User: My target is a CopG family transcriptional regulator from Actinomycetes: MADHVVPGEGPMTAVSVSMHSGTIGAVRGRVGKRGVSAYIEAAVQRQIERDNLDELIVAAEAEHGALTPEEISAKRKQLAAARERHHPGAA

The starting design is a 72-residue minibinder: QDEKAEILLIQLERVIEQGGAGASDPLVEIKEKLERALESDSAADWADALRFVAEHKDEIKRFFAEVPRRRQ

Backbone model:
């Protein structure tokens, strides 16, 4: 699948955008002028990740129905127990 | 984000089970990566899982549409 583009990968590409001065000011306040591009890149990547998950969830629900709260709760319990019992490592 | 990953993981498990021997490798791999990320909650595992989702998003969507919903 040579045409797939993964956020955060590939060569840097310069783009021009306009933002409200309050937004840029808040960013500069958090990370300084030299950190603005990295902050924006990371924030955009996180937004894209969220959008990708939403798209897949919507697609799954359209074809296979939504999960019940009981199904979700049971899975959360399973995951919590697995974390406690195994103490999974970073690797 | 964790809630979305949990929901997607459950859906993947259901669809893989319904597809049986026909389940594609990308679906099994994304299921395993999301499960690992949810269990470890490490930045590296999350990055790996979410990169794979982005890489295979369109394929996964097509598979959801191709596997028939189980009917009585």
């Amino acid at each position: 699948m040579a045409d797939h583009v993964v956020p955060g990968e590939g060569p840097m590409t310069a783009v021009s955008v306009s933002m409200h001065s309050g937004t840029i000011g808040a960013v500069r306040g958090r990370v300084g002028k030299r950190g603005v591009s990295a902050y924006i890149e990371a924030a955009v990547q996180r937004q894209i990740e969220r959008d990708n998950l939403d798209e897949l969830i919507v697609a799954a629900e359209a074809e296979h129905g939504a999960l019940t709260p009981e199904e979700i709760s049971a899975k959360r319990k399973q995951l919590a127990a697995a974390r406690e019992r195994h103490h999974p490592g970073a690797a | 984000q964790d809630e979305k990953a949990e929901i997607l993981l459950i859906q993947l498990e259901r669809v893989i089970e319904q597809g049986g021997a026909g389940a594609s490798d990308p679906l099994v791999e994304i299921k395993e990566k999301l499960e690992r990320a949810l269990e470890s909650d490490s930045a590296a595992d999350w990055a790996d899982a979410l990169r794979f989702v982005a890489e295979h998003k369109d394929e996964i969507k097509r598979f959801f549409a191709e596997v028939p919903r189980r009917r009585q």

How does it sit?

Reply: Binder helices 1 and 3 cover target Leu53, Leu56, Ile57 and Ala60, with salt bridges around this nonpolar patch. Helix 2 reaches target Leu79 and Ala82. All structures and binding changes here are computational predictions, not observations.

User: What do the binder edits p.Lys4Arg and p.Glu39Ile do?

Reply: Predicted affinity rises, making this mutant the best design so far. In helix 1, Arg4 keeps lysine's salt bridge to target Asp54, despite lying near target Arg50. In helix 2, Ile39 adds target His86 to the existing Ala82 contact. A nonpolar residue may suit that spot, but neither edit is isolated.

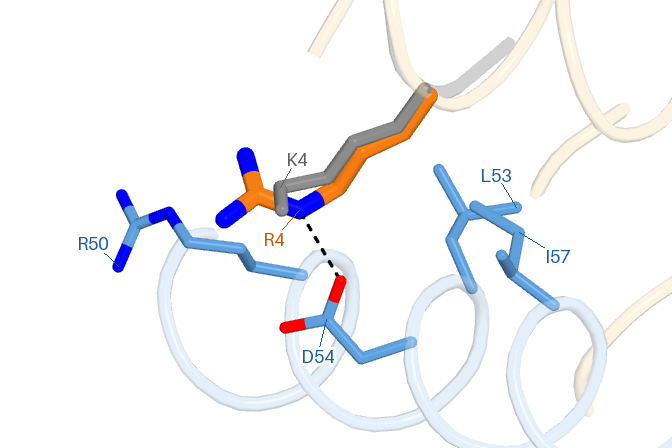
The p.Lys4Arg edit, old side chain gray and new orange, with target Arg50, Leu53, Asp54 and Ile57 in blue. Throughout, dashed lines are the polar contacts of just the one model drawn; the description keeps to bonds found in a majority of the models.

User: Building on that, what about p.Gln18His, p.Asp41Ile and p.Ala65Val?

Reply: Predicted binding holds level. Position 18 loses a faint contact with target His64, loop residue Ile41 gains target Arg83, and Val65 meets target Glu63 as alanine does. Only improvements carry forward, so these edits are dropped.

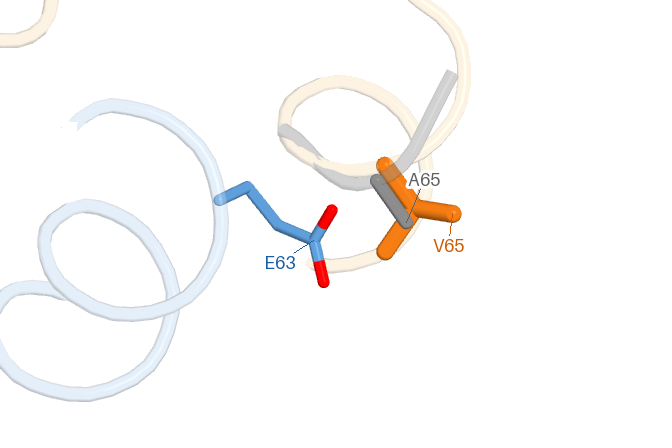
The p.Ala65Val edit beside target Glu63.

User: And p.Val67Leu with p.Arg69Ser?

Reply: Predicted affinity is about unchanged. Both helix 3 positions lose contact around target His64, and binder Arg14 loses its salt bridge to target Glu71. The contacts don't explain why this is tolerated.

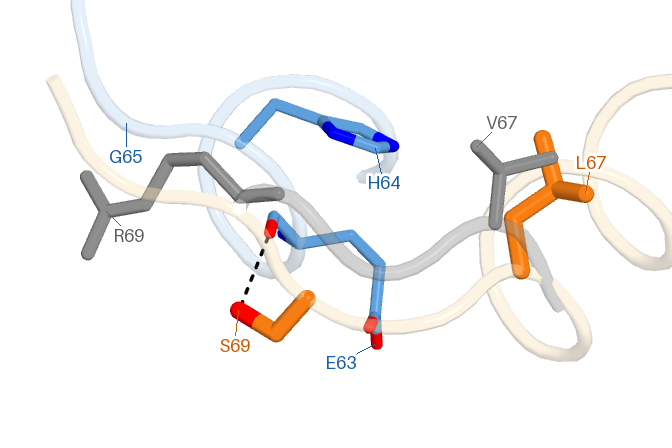
The p.Val67Leu and p.Arg69Ser edits near target Glu63, His64 and Gly65.

User: How about p.Ala5Thr and p.Gln11Phe?

Reply: This mutant is predicted to bind similarly. In helix 1, Phe11 trades glutamine's hydrogen bond to the target Gly65 backbone for contact with target Glu61 and His64, perhaps an even exchange. Position 5 still only grazes target Leu53.

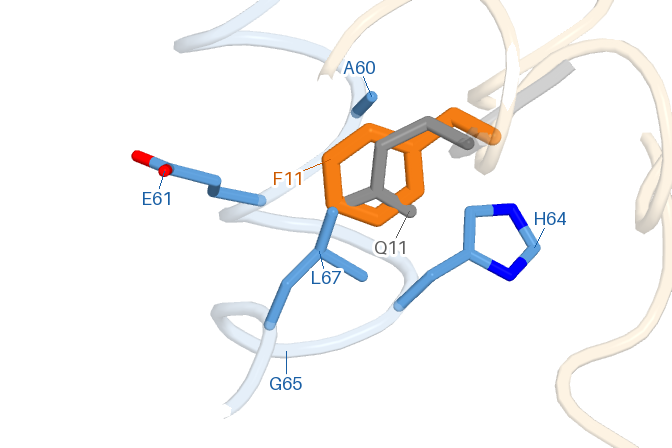
The p.Gln11Phe edit among target Ala60, Glu61, His64, Gly65 and Leu67.

User: What happens with p.Arg4Trp and p.Arg69Thr?

Reply: Predicted affinity falls sharply. Trp4 loses the salt bridge to target Asp54 and the contact with target Leu53, while Thr69 gains a hydrogen bond to the target Glu63 backbone. Other mutants tolerate replacing binder Arg69, so position 4 is the likelier cause.

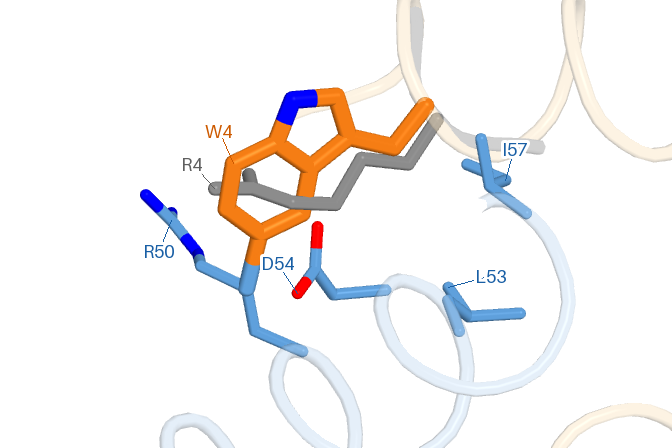
The p.Arg4Trp edit with target Arg50, Leu53, Asp54 and Ile57.

User: What about p.Gln11Met and p.Ser40Tyr?

Reply: Predicted binding hardly moves. Met11 gives up the hydrogen bond to target Gly65 but reaches target Glu61 and Ala66, and Tyr40 rests more fully against target His86. Added packing may just offset lost polar contacts.

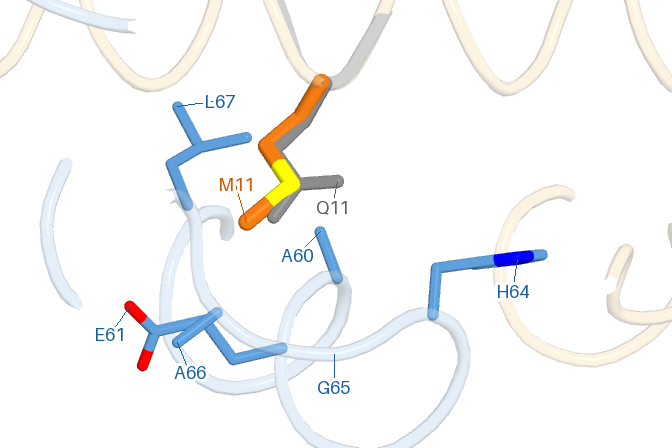
The p.Gln11Met edit near target Ala60, Glu61, Ala66 and Leu67.

User: And p.Gln1Asn, p.Lys57Arg and p.Arg69Gln?

Reply: Predicted affinity stays similar. In helix 3, Arg57 preserves lysine's charge, its hydrogen bond to target Asn52 and its salt bridge to target Glu55. Binder positions 1 and 69 have little contact to lose.

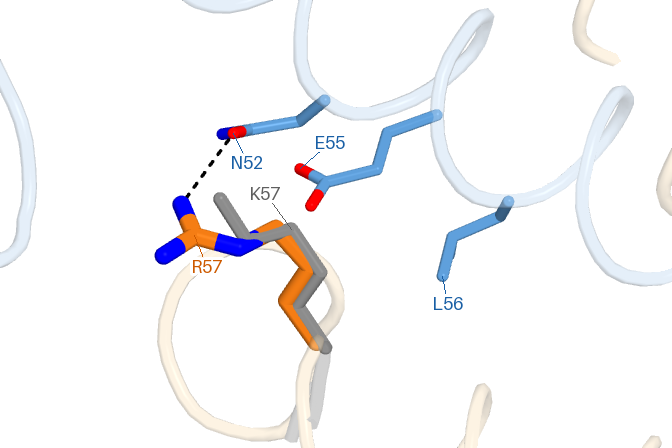
The p.Lys57Arg edit facing target Asn52, Glu55 and Leu56.

User: What do p.Leu9Phe and p.Gln11His do?

Reply: The pair is predicted to improve binding and joins the best design so far. Position 9 shifts from target Lys75 to Leu79, a plausible nonpolar partner for its new ring. His11 exchanges the hydrogen bond to target Gly65 for contact with Glu61 and Ala66. Methionine makes that exchange without evident gain, hinting at Phe9, though neither edit is isolated.

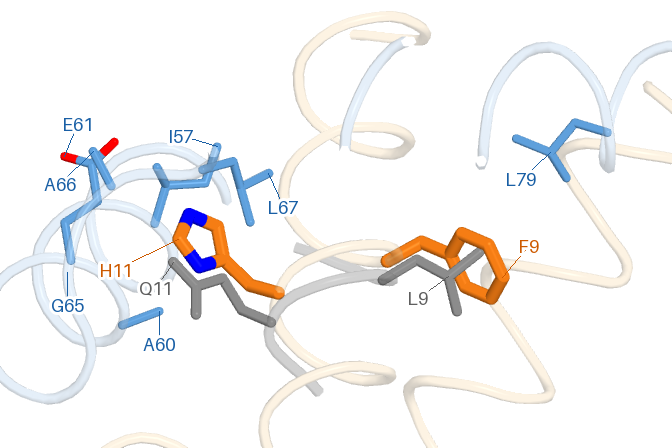
The p.Leu9Phe and p.Gln11His edits with target Ala60, Glu61, Ala66, Leu67 and Leu79.

User: From there, what about p.Leu38Gln, p.Ala54Glu and p.Val67Glu?

Reply: The mutant is predicted to bind worse. Gln38 retains leucine's contacts, Glu54 gains a hydrogen bond to target Asn52, and Glu67 largely withdraws from target His64. Polarity beside target Leu79, or extra negative charge near an acidic target helix, may be responsible.

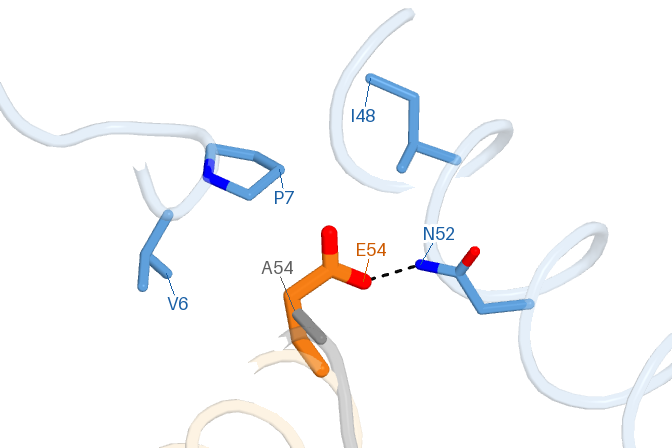
The p.Ala54Glu edit near target Val6, Pro7, Ile48 and Asn52.

User: How do p.Ile7Leu and p.Ile39Val fare?

Reply: Predicted binding is much the same. Leu7 keeps target Ile72 but loses Ile57 and Leu67, while the smaller Val39 still reaches target Ala82 and His86. New contacts from binder Phe64 may compensate.

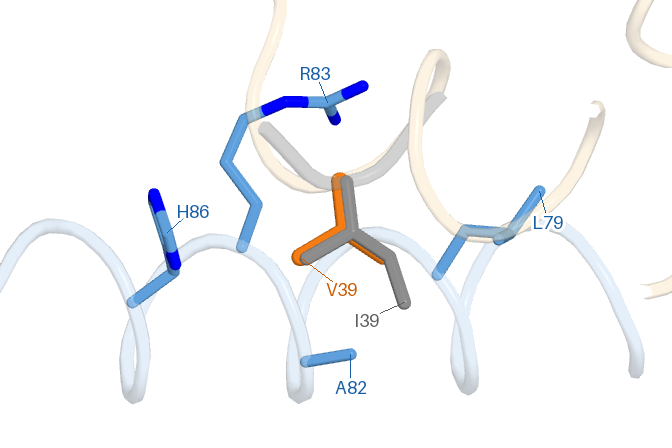
The p.Ile39Val edit beside target Leu79, Ala82, Arg83 and His86.

User: And p.Phe9Gly, p.Leu38Ser and p.Leu50Met?

Reply: Together they are predicted to impair binding. Gly9 loses target Leu79 and may loosen helix 1. Ser38 and Met50 keep their predecessors' partners, although serine offers that same target leucine less nonpolar surface.

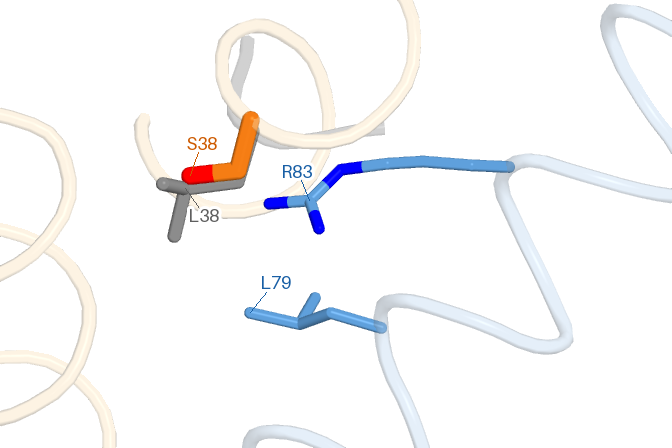
The p.Leu38Ser edit beside target Leu79 and Arg83.

User: What about p.Ile39Leu, p.Lys61Ala and p.Ala65Pro?

Reply: Predicted affinity falls. Leu39 gains target Leu79 as binder Phe9 loses it, and Ala61 cannot form lysine's salt bridge to target Glu55. Pro65 still meets target Glu63 but may distort helix 3. Any of these could contribute.

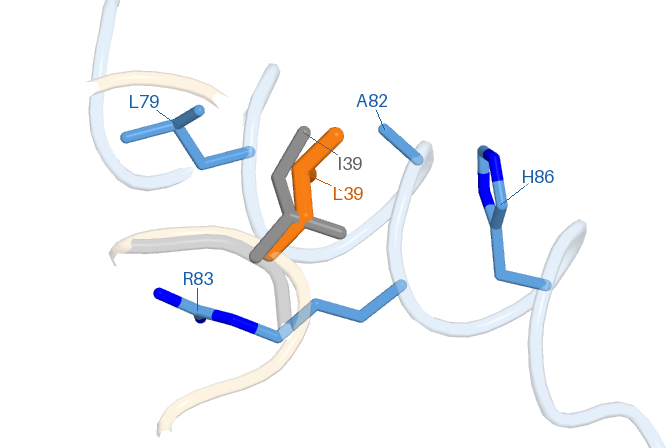
The p.Ile39Leu edit with target Leu79, Ala82, Arg83 and His86.

User: What comes of p.Val15Trp and p.Val53Met?

Reply: This mutant is predicted to bind worse. Trp15 adds target Glu63 and Met53 adds target Leu56, but binder Arg14 loses its hydrogen bonds to the target His64 and Gly65 backbone. The extra bulk may disturb the neighbouring fit.

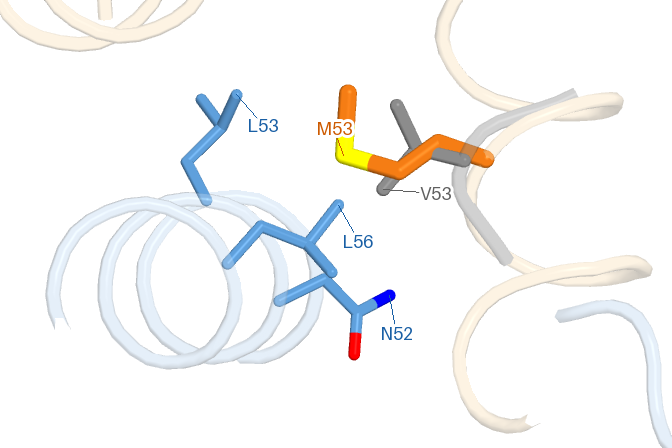
The p.Val53Met edit against target Asn52, Leu53 and Leu56.

User: And p.Glu6Ala with p.Phe64Arg?

Reply: They are predicted to impair binding. Ala6 forfeits the salt bridge to target Arg76. Arg64 loses phenylalanine's contact with target Ala60 and its backbone hydrogen bond to target His64. Losses at either position could explain it.

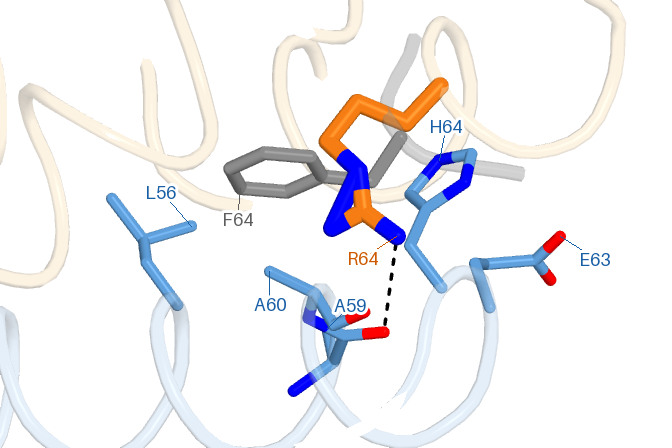
The p.Phe64Arg edit near target Leu56, Ala59, Ala60, Glu63 and His64.

User: How about p.Arg14Lys and p.Glu55Lys?

Reply: Little changes in predicted affinity. Lys14 loses arginine's hydrogen bonds to the target backbone but keeps the salt bridge to target Glu71, suggesting those bonds are dispensable. Binder Lys55 only brushes target Val6, which the glutamate lies against.

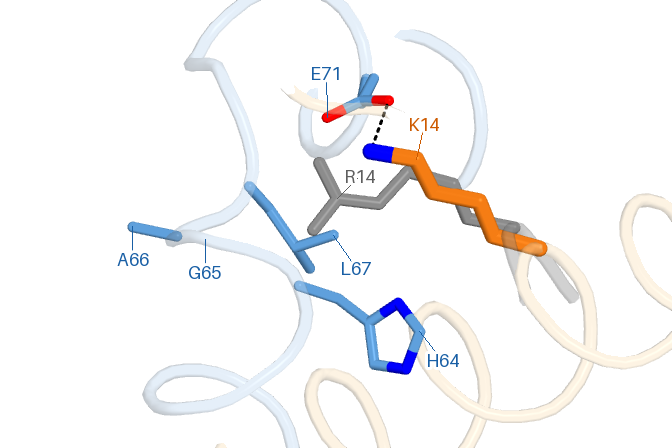
The p.Arg14Lys edit with target His64, Gly65, Leu67 and Glu71.

User: What about p.His11Met and p.Leu50Val?

Reply: Binding is predicted to stay level. Met11 keeps target Ala60, Glu61 and Leu67 while losing Ala66, and the shorter Val50 keeps target Glu49 while losing Leu53. Both positions appear tolerant.

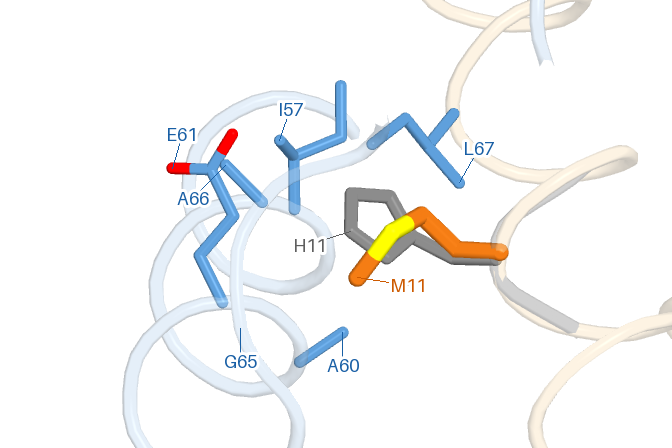
The p.His11Met edit among target Ala60, Glu61, Ala66 and Leu67.

User: And p.Glu13Phe, p.Gly22Lys and p.Pro68Ala?

Reply: Predicted affinity rises, and this becomes the best design so far. Phe13 replaces a salt bridge to target Lys75 with packing, plausibly along the lysine's hydrocarbon stem. Loop residue Lys22 makes no lasting contact. Ala68 only skims target Glu63 and His64, but removing proline may steady helix 3. Their contributions cannot be separated.

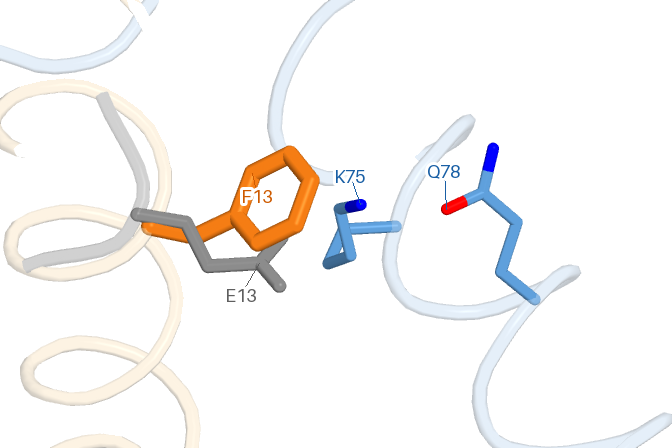
The p.Glu13Phe edit beside target Lys75 and Gln78.

User: Which design is best overall?

Reply: That mutant, with this sequence: QDERAEILFIHLFRVIEQGGAKASDPLVEIKEKLERALISDSAADWADALRFVAEHKDEIKRFFAEVARRRQ

It carries p.Lys4Arg, p.Leu9Phe, p.Gln11His, p.Glu13Phe, p.Gly22Lys, p.Glu39Ile and p.Pro68Ala. It is predicted to bind far better than the start, with a confidently modelled interface.

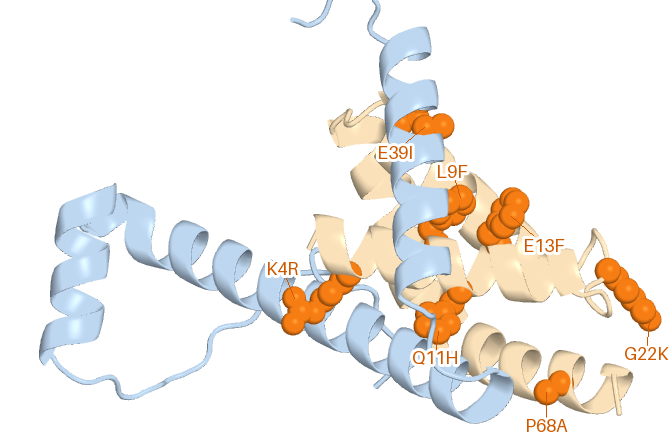
The final complex, target pale blue and binder pale orange, with side chains that differ from the start as orange spheres.

User: What does this target want from a binder?

Reply: The predictions favor nonpolar packing bordered by matched charges, though the grouped edits make each position's role an inference. Binder Phe9, Phe13, Leu38 and Ile39 cover the target helix from Lys75 to His86, while binder Ile7, Leu8, Val53, Ile60 and Phe64 cover the patch around target Leu56. Positive side chains suit binder position 4, opposite target Asp54, position 14, opposite Glu71, and positions 57 and 61, opposite Glu55. A negative one at position 6 complements target Arg76, whereas position 11 accepts several kinds.

The predictions disfavor mutants that remove the charges at binder positions 4, 6 or 61, strip nonpolar cover from target Leu79, enlarge binder Val15 and Val53 together, or put glycine or proline into the contacting helices.